User: What chemical problem does this site on the CBM-cenC domain-containing protein from Sporothrix pose?

Target: MVQLTAFALALAAFTLGAQAGPCATCNPVNIIQDGSFEDASSTAWTFDSGVTVQTDAPGADYSVSGTNYVSFNIAQREDRQRYSISQQLTGLKPNQPYTLQFTWELTDASGIYDGGVDIQTQLDGVQVDFIGSSGRGPLDQVTLHTVTITPTSSTPVLRISCGGGGNYYYGATIAIDDISLGKLCAQ

Starting binder: MSEFEELLDSEDFEDLIELLEEDPDPEDIERAFDVLKELYKNNPDDEDIEDYFFDMAYLFNKYV

In silico complex, binder last:
Amino acid sequence: MVQLTAFALALAAFTLGAQAGPCATCNPVNIIQDGSFEDASSTAWTFDSGVTVQTDAPGADYSVSGTNYVSFNIAQREDRQRYSISQQLTGLKPNQPYTLQFTWELTDASGIYDGGVDIQTQLDGVQVDFIGSSGRGPLDQVTLHTVTITPTSSTPVLRISCGGGGNYYYGATIAIDDISLGKLCAQ
Amino acid sequence: MSEFEELLDSEDFEDLIELLEEDPDPEDIERAFDVLKELYKNNPDDEDIEDYFFDMAYLFNKYV
């Protein structure tokens, strides 16, 4: 019941989104392949060590669409290590604005009482987005993040990377789900 | 102009963090953290800015 309702709402939201707000005449194609992490056969994403697709435990809310999400185990501090996922994109129009969206949640902050985390997004190694948070930020709260980015290539590599730091930092976990990238409608 | 405002304006984060460790003011810490977020965003490879960001995140967790 809940899965069918969520699926139906997603389809209805897609059509309603096309008819509402300033982009009523625009239905941008999502450039991201497997942005919800529900396709077990997908090879679209490359995952760093310590970054895995996880399935929600009963009662958890780390995933937003479906049951899966990507989990970043940000364990190391001494060498400024970052933990990333990446995807080769195609079909972008250079120098045109796109809307990047994803949900994120700080799901374990027991190791960052003395510090924080950040999420950085890059296209071909060039920073296009940044989220910085202390360890007391949105702990156990799902945040919908939305940003306008402008690619300079039709085929950039998208990289979303998580890091953490501070005195006596011993790790944190971030969940990300529902990654989408669509051309910003002109209206 | 207060010492906090002078240090924030001059971006002297070493002294700013030292000031806020000795005399924490939650509003000032929040302002400094917002400034460091923007600096780190725009300078992702600057290790000093990264360190200042995480030092300020600690103060934010503790006092805000």

Advisor: Its strands are rich in glycine, so a binder must grip exposed backbone while accommodating the target's charged Asp118, aromatic Phe130 and loop arginines. The starting binder approaches mainly with its third and fourth helices. All structures and binding effects here come from prediction, not from experiment.

User: What happens with proline 44 to aspartate and phenylalanine 54 to leucine?

Advisor: The calculation strongly disfavors this design and cannot place it reliably. In the baseline, the best design so far, loop residue Pro44 touches the target's Gln127, while Phe54 in helix 4 covers its Gly116, Val117, Gly164 and Gly165. Branched leucine may fit that backbone less well than a flat ring, though either edit could be responsible.

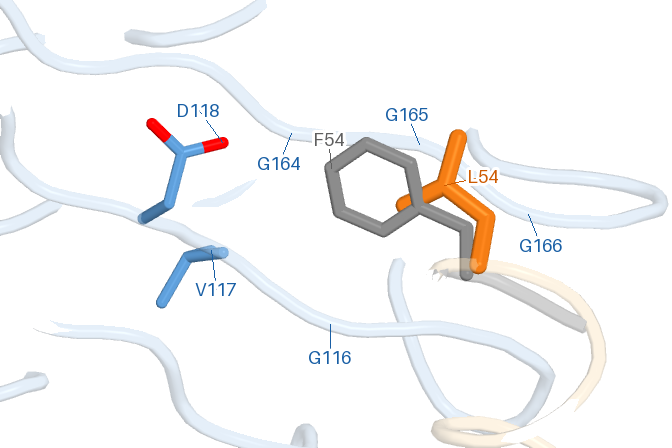
Phenylalanine 54 to leucine, overlaid on the baseline pose near Gly116 and Gly164, with the old side chain gray, the new orange and target residues blue. These views use one predicted model apiece and draw its polar contacts as dashes; the text goes by what most predictions agree on, which may be fewer bonds.

User: And lysine 37 to glutamine with phenylalanine 54 to histidine?

Advisor: The pair is heavily disfavored, leaving the binding mode uncertain. Lys37 in helix 3 only grazes the target's Phe130 and Gly132, so suspicion falls on histidine, a smaller, more polar cover for the glycines.

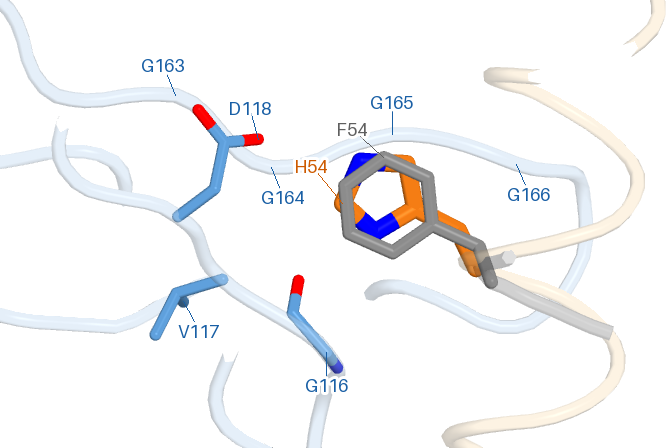
Phenylalanine 54 to histidine beside the target's Gly116, Asp118 and Gly164.

User: What about lysine 41 to tryptophan and glutamate 47 to tryptophan?

Advisor: These are strongly disfavored, with no dependable placement. Lys41 in helix 3 lies against the target's Phe130 and hydrogen-bonds through its backbone to Gln127. Glu47 in helix 4 forms a salt bridge with the target's Arg80. Tryptophans add bulk and cannot preserve that charge pairing.

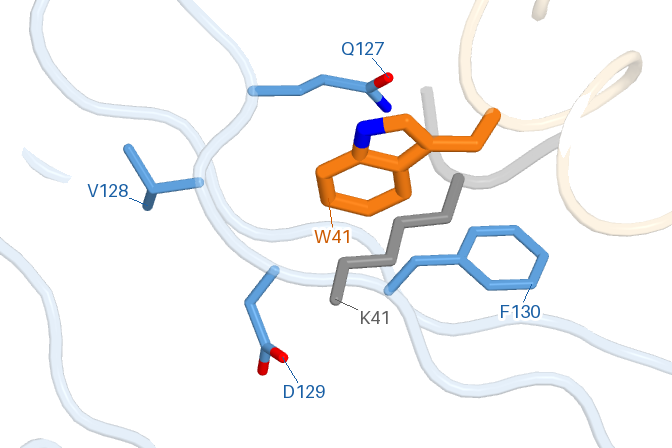
Lysine 41 to tryptophan near the target's Gln127 and Phe130.

User: Proline 44 to asparagine with asparagine 61 to arginine?

Advisor: The calculation disfavors this sharply and settles on no clear complex. Asn61 in helix 4 hydrogen-bonds to the target's Ser134 and the backbone of Tyr113 and Gly115. Arginine may overshoot those partners and repel the target's Arg136, while losing proline could loosen the binder's loop.

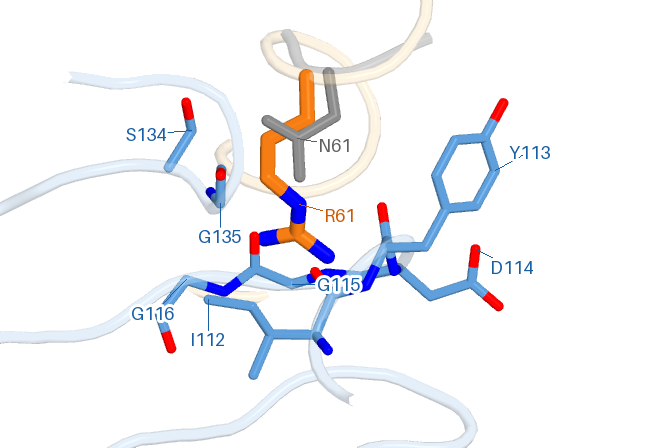
Asparagine 61 to arginine, overlaid on the baseline pose near the target's Tyr113, Gly115 and Ser134.

User: How about tyrosine 40 to phenylalanine and phenylalanine 54 to tyrosine?

Advisor: This design is favored and becomes the baseline. Position 40 in helix 3 gives up hydrogen bonds to the target's Asp118 and Gln120 but still rests on Asp118 and Phe130. Tyr54 loses the Val117 contact, keeps covering the glycines, and hydrogen-bonds to Asp118 and the Gly164 backbone. The hydroxyl seems better placed there, although the edits are not tested separately.

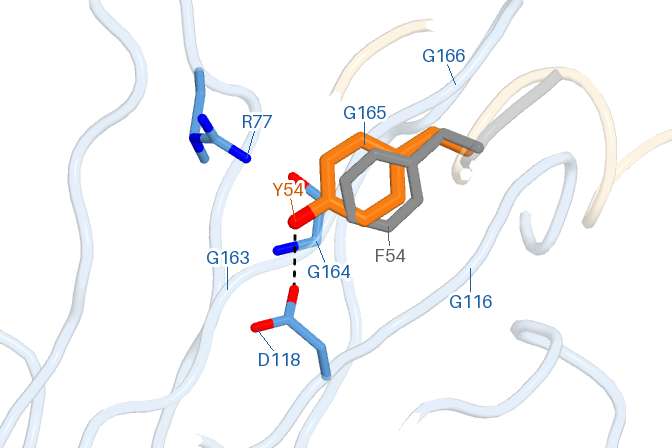
Phenylalanine 54 to tyrosine beside the target's Gly116, Asp118 and Gly164.

User: Lysine 37 to glycine with aspartate 51 to tyrosine?

Advisor: The calculation disfavors them. Tyr51 in helix 4 leans on the target's Arg80, as Glu50 now does, but the aspartate's salt bridge is gone. Packing may be a poor substitute for charge, and Gly37 could also destabilize its helix.

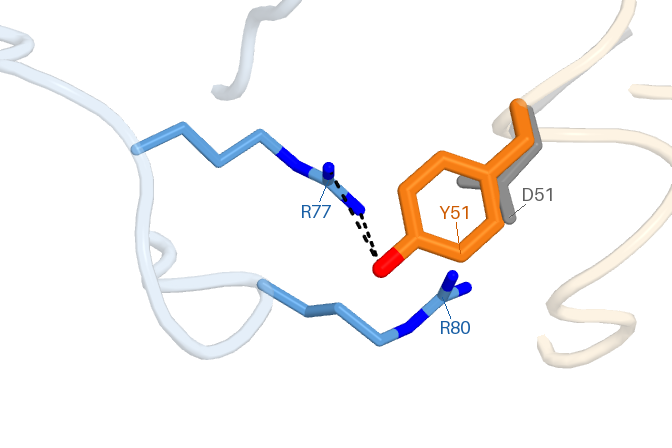
Aspartate 51 to tyrosine near the target's Arg77 and Arg80.

User: What of phenylalanine 40 to tryptophan and phenylalanine 53 to leucine?

Advisor: That combination is strongly disfavored and has no trustworthy pose. Tryptophan may crowd the target's Asp118 and Phe130, while leucine removes the helix 4 ring that lies on its Gly132.

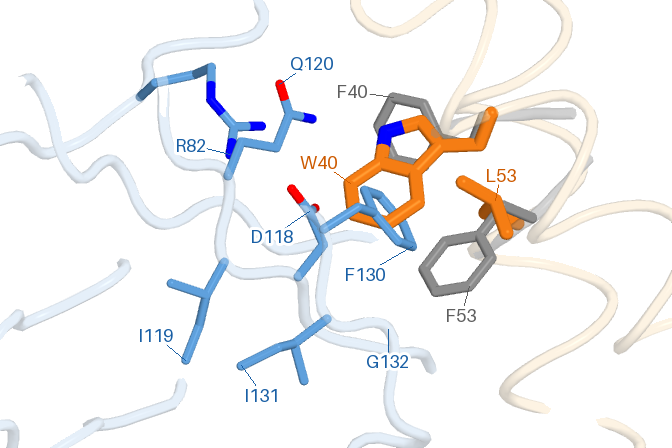
Phenylalanine 40 to tryptophan and phenylalanine 53 to leucine, overlaid on the baseline pose near the target's Asp118, Phe130 and Gly132.

User: Aspartate 23 to glutamate with glutamate 47 to tyrosine?

Advisor: The design is heavily disfavored, and its placement is unresolved. Loop residue Asp23 has no lasting target contact and its edit keeps the charge, so losing Glu47's pairing with the target's Arg80 is the likelier cause.

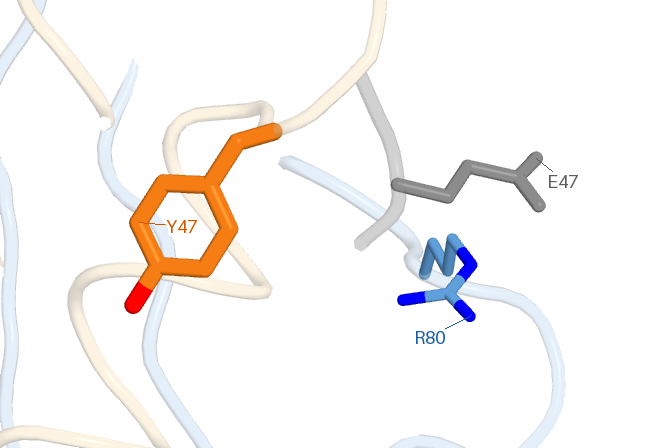
Glutamate 47 to tyrosine, overlaid on the baseline pose by the target's Arg80.

User: And glutamate 47 to tyrosine with glutamate 50 to aspartate?

Advisor: The calculation strongly disfavors this too, without a convincing complex. Baseline Glu50 in helix 4 forms salt bridges with the target's Arg77 and Arg80. Shorter aspartate might not reach them, but Tyr47 alone could explain the result.

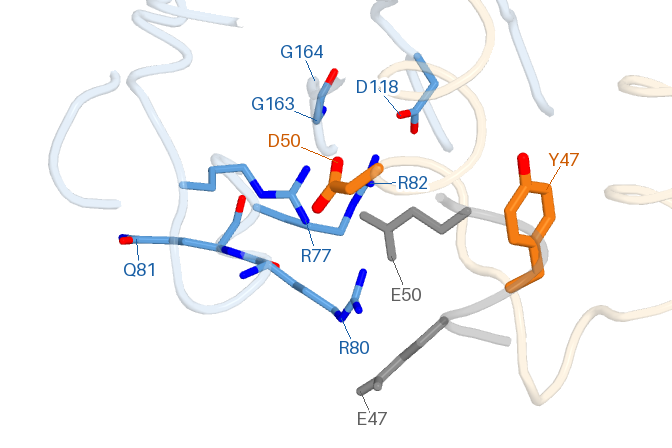
Glutamate 47 to tyrosine and glutamate 50 to aspartate, overlaid on the baseline pose near the target's Arg77 and Arg80.

User: What about glutamate 27 to alanine and phenylalanine 60 to valine?

Advisor: The pair is favored, and both edits join the baseline. Phe60 in helix 4 only brushes the target's Ser134, whereas Val60 packs against it, and Asn61 gains a hydrogen bond to the target's Gly135 backbone. The smaller side chain may let the helix settle closer. Position 27 makes no steady contact either way, but could contribute through helix 3.

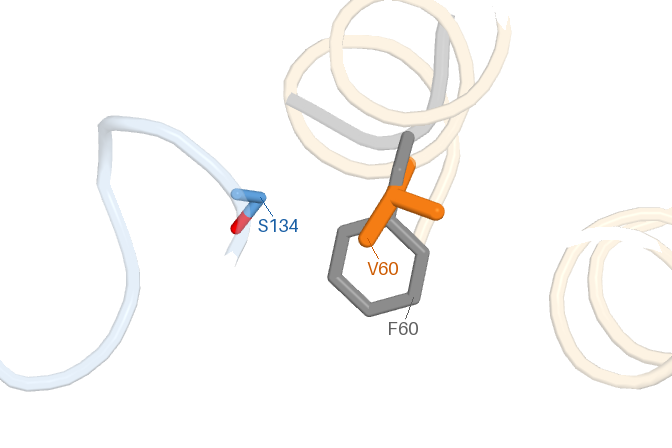
Phenylalanine 60 to valine beside the target's Ser134.

User: Glutamate 47 to proline with aspartate 55 to asparagine?

Advisor: These are disfavored by the calculation. Pro47 touches the target's Arg80 and hydrogen-bonds to it through the backbone, but cannot form the salt bridge. Asn55 in helix 4 merely skims the target's Gly166 and Asn167. Tyr54 gains contact with the target's Val117, while Phe53 loses its contact with Phe130. Either edit may carry the cost.

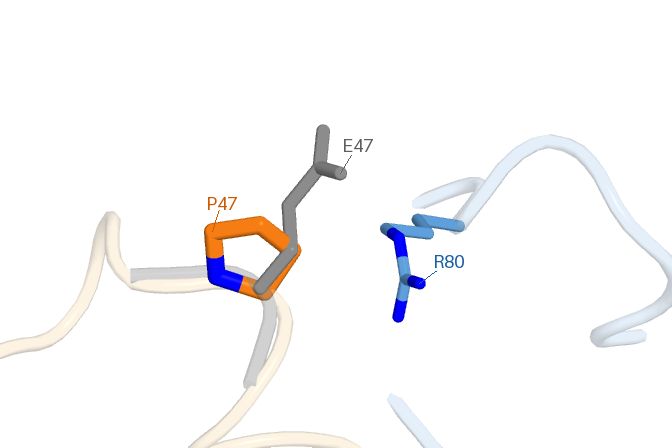
Glutamate 47 to proline beside the target's Arg80.

User: Tyrosine 54 to phenylalanine with asparagine 61 to histidine?

Advisor: This is sharply disfavored, with no reliable pose. Phenylalanine lacks the hydroxyl that reaches the target's Asp118 and Gly164. Since the starting binder accommodates Phe54, the larger problem may be histidine disrupting Asn61's hydrogen-bond network.

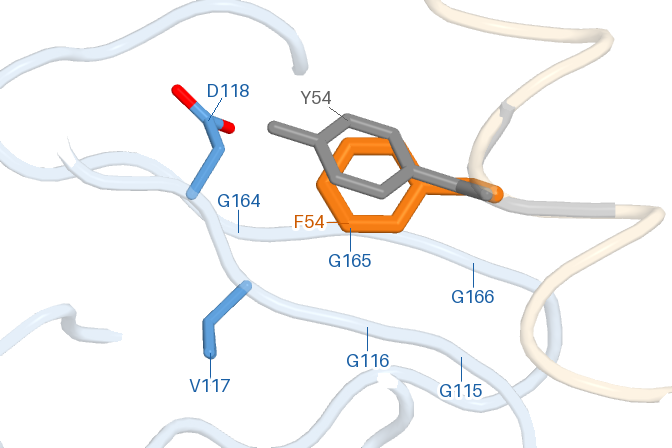
Tyrosine 54 to phenylalanine, overlaid on the baseline pose near the target's Asp118 and Gly164.

User: How do phenylalanine 4 to leucine and aspartate 55 to asparagine fare?

Advisor: The calculation disfavors them. Position 4 in helix 1 has no steady target contact, and Asn55 only grazes the target's Gly166 and Asn167, where aspartate grazes Asn167. These contacts do not explain the decline.

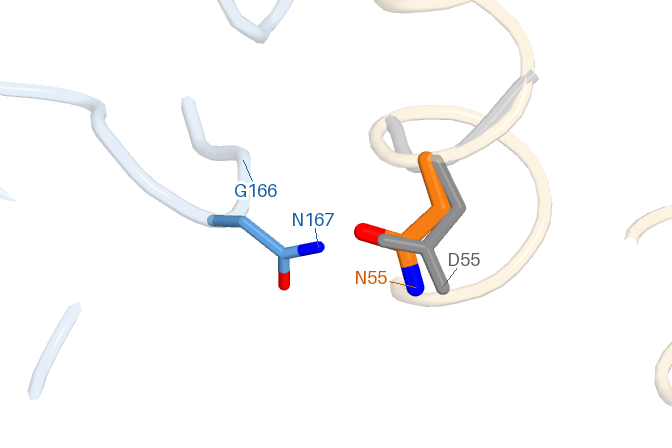
Aspartate 55 to asparagine near the target's Gly166 and Asn167.

User: Tyrosine 54 to leucine with alanine 57 to serine?

Advisor: They are strongly disfavored, leaving the complex ill defined. Leucine removes both the ring and its hydrogen bonding. Ala57 in helix 4 nestles against the target's Gly115 and Ser134, where a serine hydroxyl might be buried without a partner.

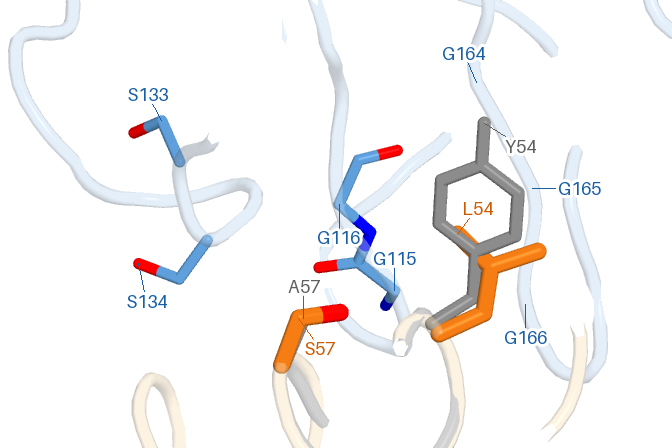
Tyrosine 54 to leucine and alanine 57 to serine, overlaid on the baseline pose near the target's Gly115, Ser134 and Gly164.

User: Phenylalanine 40 to aspartate with glutamate 47 to tryptophan?

Advisor: The calculation heavily disfavors this design and cannot position it confidently. Asp40 would put a negative charge beside the target's Asp118 and remove the ring against Phe130, while Trp47 forfeits a salt bridge to Arg80.

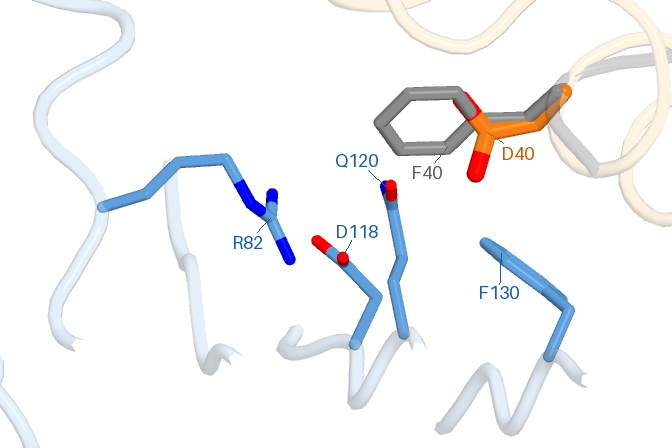
Phenylalanine 40 to aspartate, overlaid on the baseline pose near the target's Asp118 and Phe130.

User: What about glutamate 50 to alanine and aspartate 55 to asparagine?

Advisor: This pair is strongly disfavored. Asn55 packs against the target's Gly166 and hydrogen-bonds to the Asn167 backbone, but Ala50 hardly reaches Arg80. The salt bridges from both positions 50 and 47 disappear, as does Phe53's contact with the target's Phe130. The other Asn55 designs decline less, suggesting that Glu50 helps organize this region.

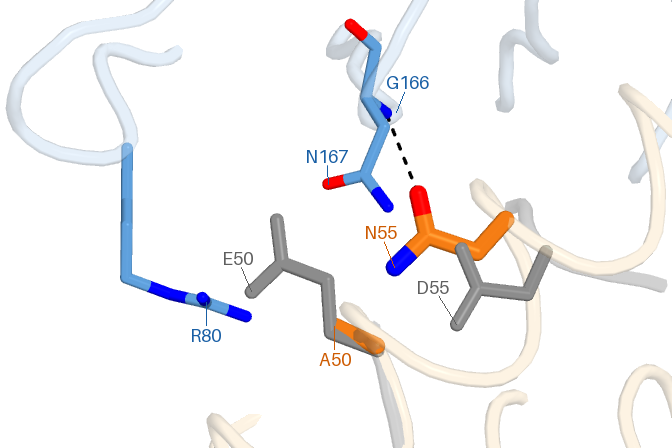
Glutamate 50 to alanine and aspartate 55 to asparagine near the target's Arg80, Gly166 and Asn167.

User: And glutamate 47 to lysine with alanine 57 to valine?

Advisor: The design is sharply disfavored, with no credible placement. Lysine would face the target's Arg80 with a like charge, and valine may be too bulky against its Gly115 and Ser134.

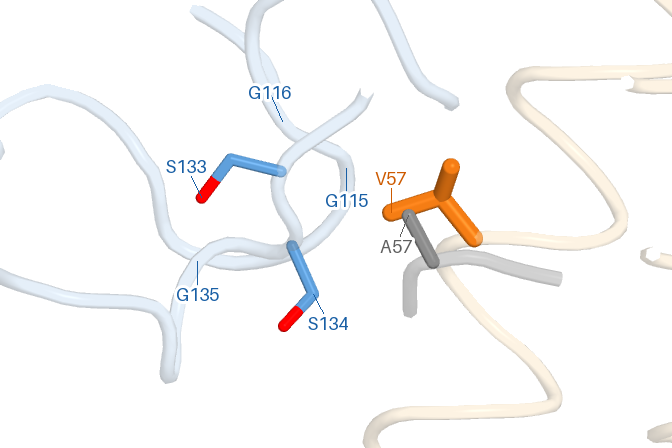
Alanine 57 to valine near the target's Gly115 and Ser134.

User: Which design comes out best?

Advisor: It combines glutamate 27 to alanine, tyrosine 40 to phenylalanine, phenylalanine 54 to tyrosine and phenylalanine 60 to valine. The calculation strongly favors it over the start and models its interface confidently.

Final binder: MSEFEELLDSEDFEDLIELLEEDPDPADIERAFDVLKELFKNNPDDEDIEDYFYDMAYLVNKYV

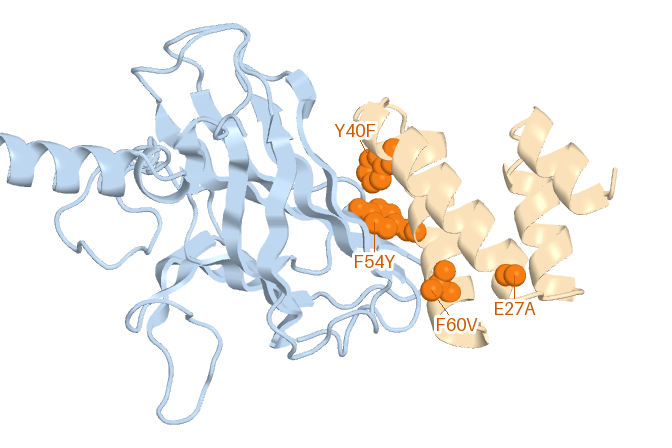
The final complex, with the target pale blue, the binder pale orange and the changed side chains as orange spheres.

User: What does this target want from a binder?

Advisor: The predictions favor flat rings over the glycine-rich strands: Tyr54, which also hydrogen-bonds to the target's Asp118 and Gly164, with Phe40 and Phe53 against its Phe130. They favor compact Ala57 and Val60 by the target's Ser134, Asn61 bonding to the nearby backbone, and acidic Glu47, Glu50 and Asp51 around its Arg80.

Because the edits come in pairs, individual preferences remain inferences. The predictions argue against removing those acids, putting leucine or histidine at 54, enlarging 57 or 61, or placing tryptophan or aspartate at 40.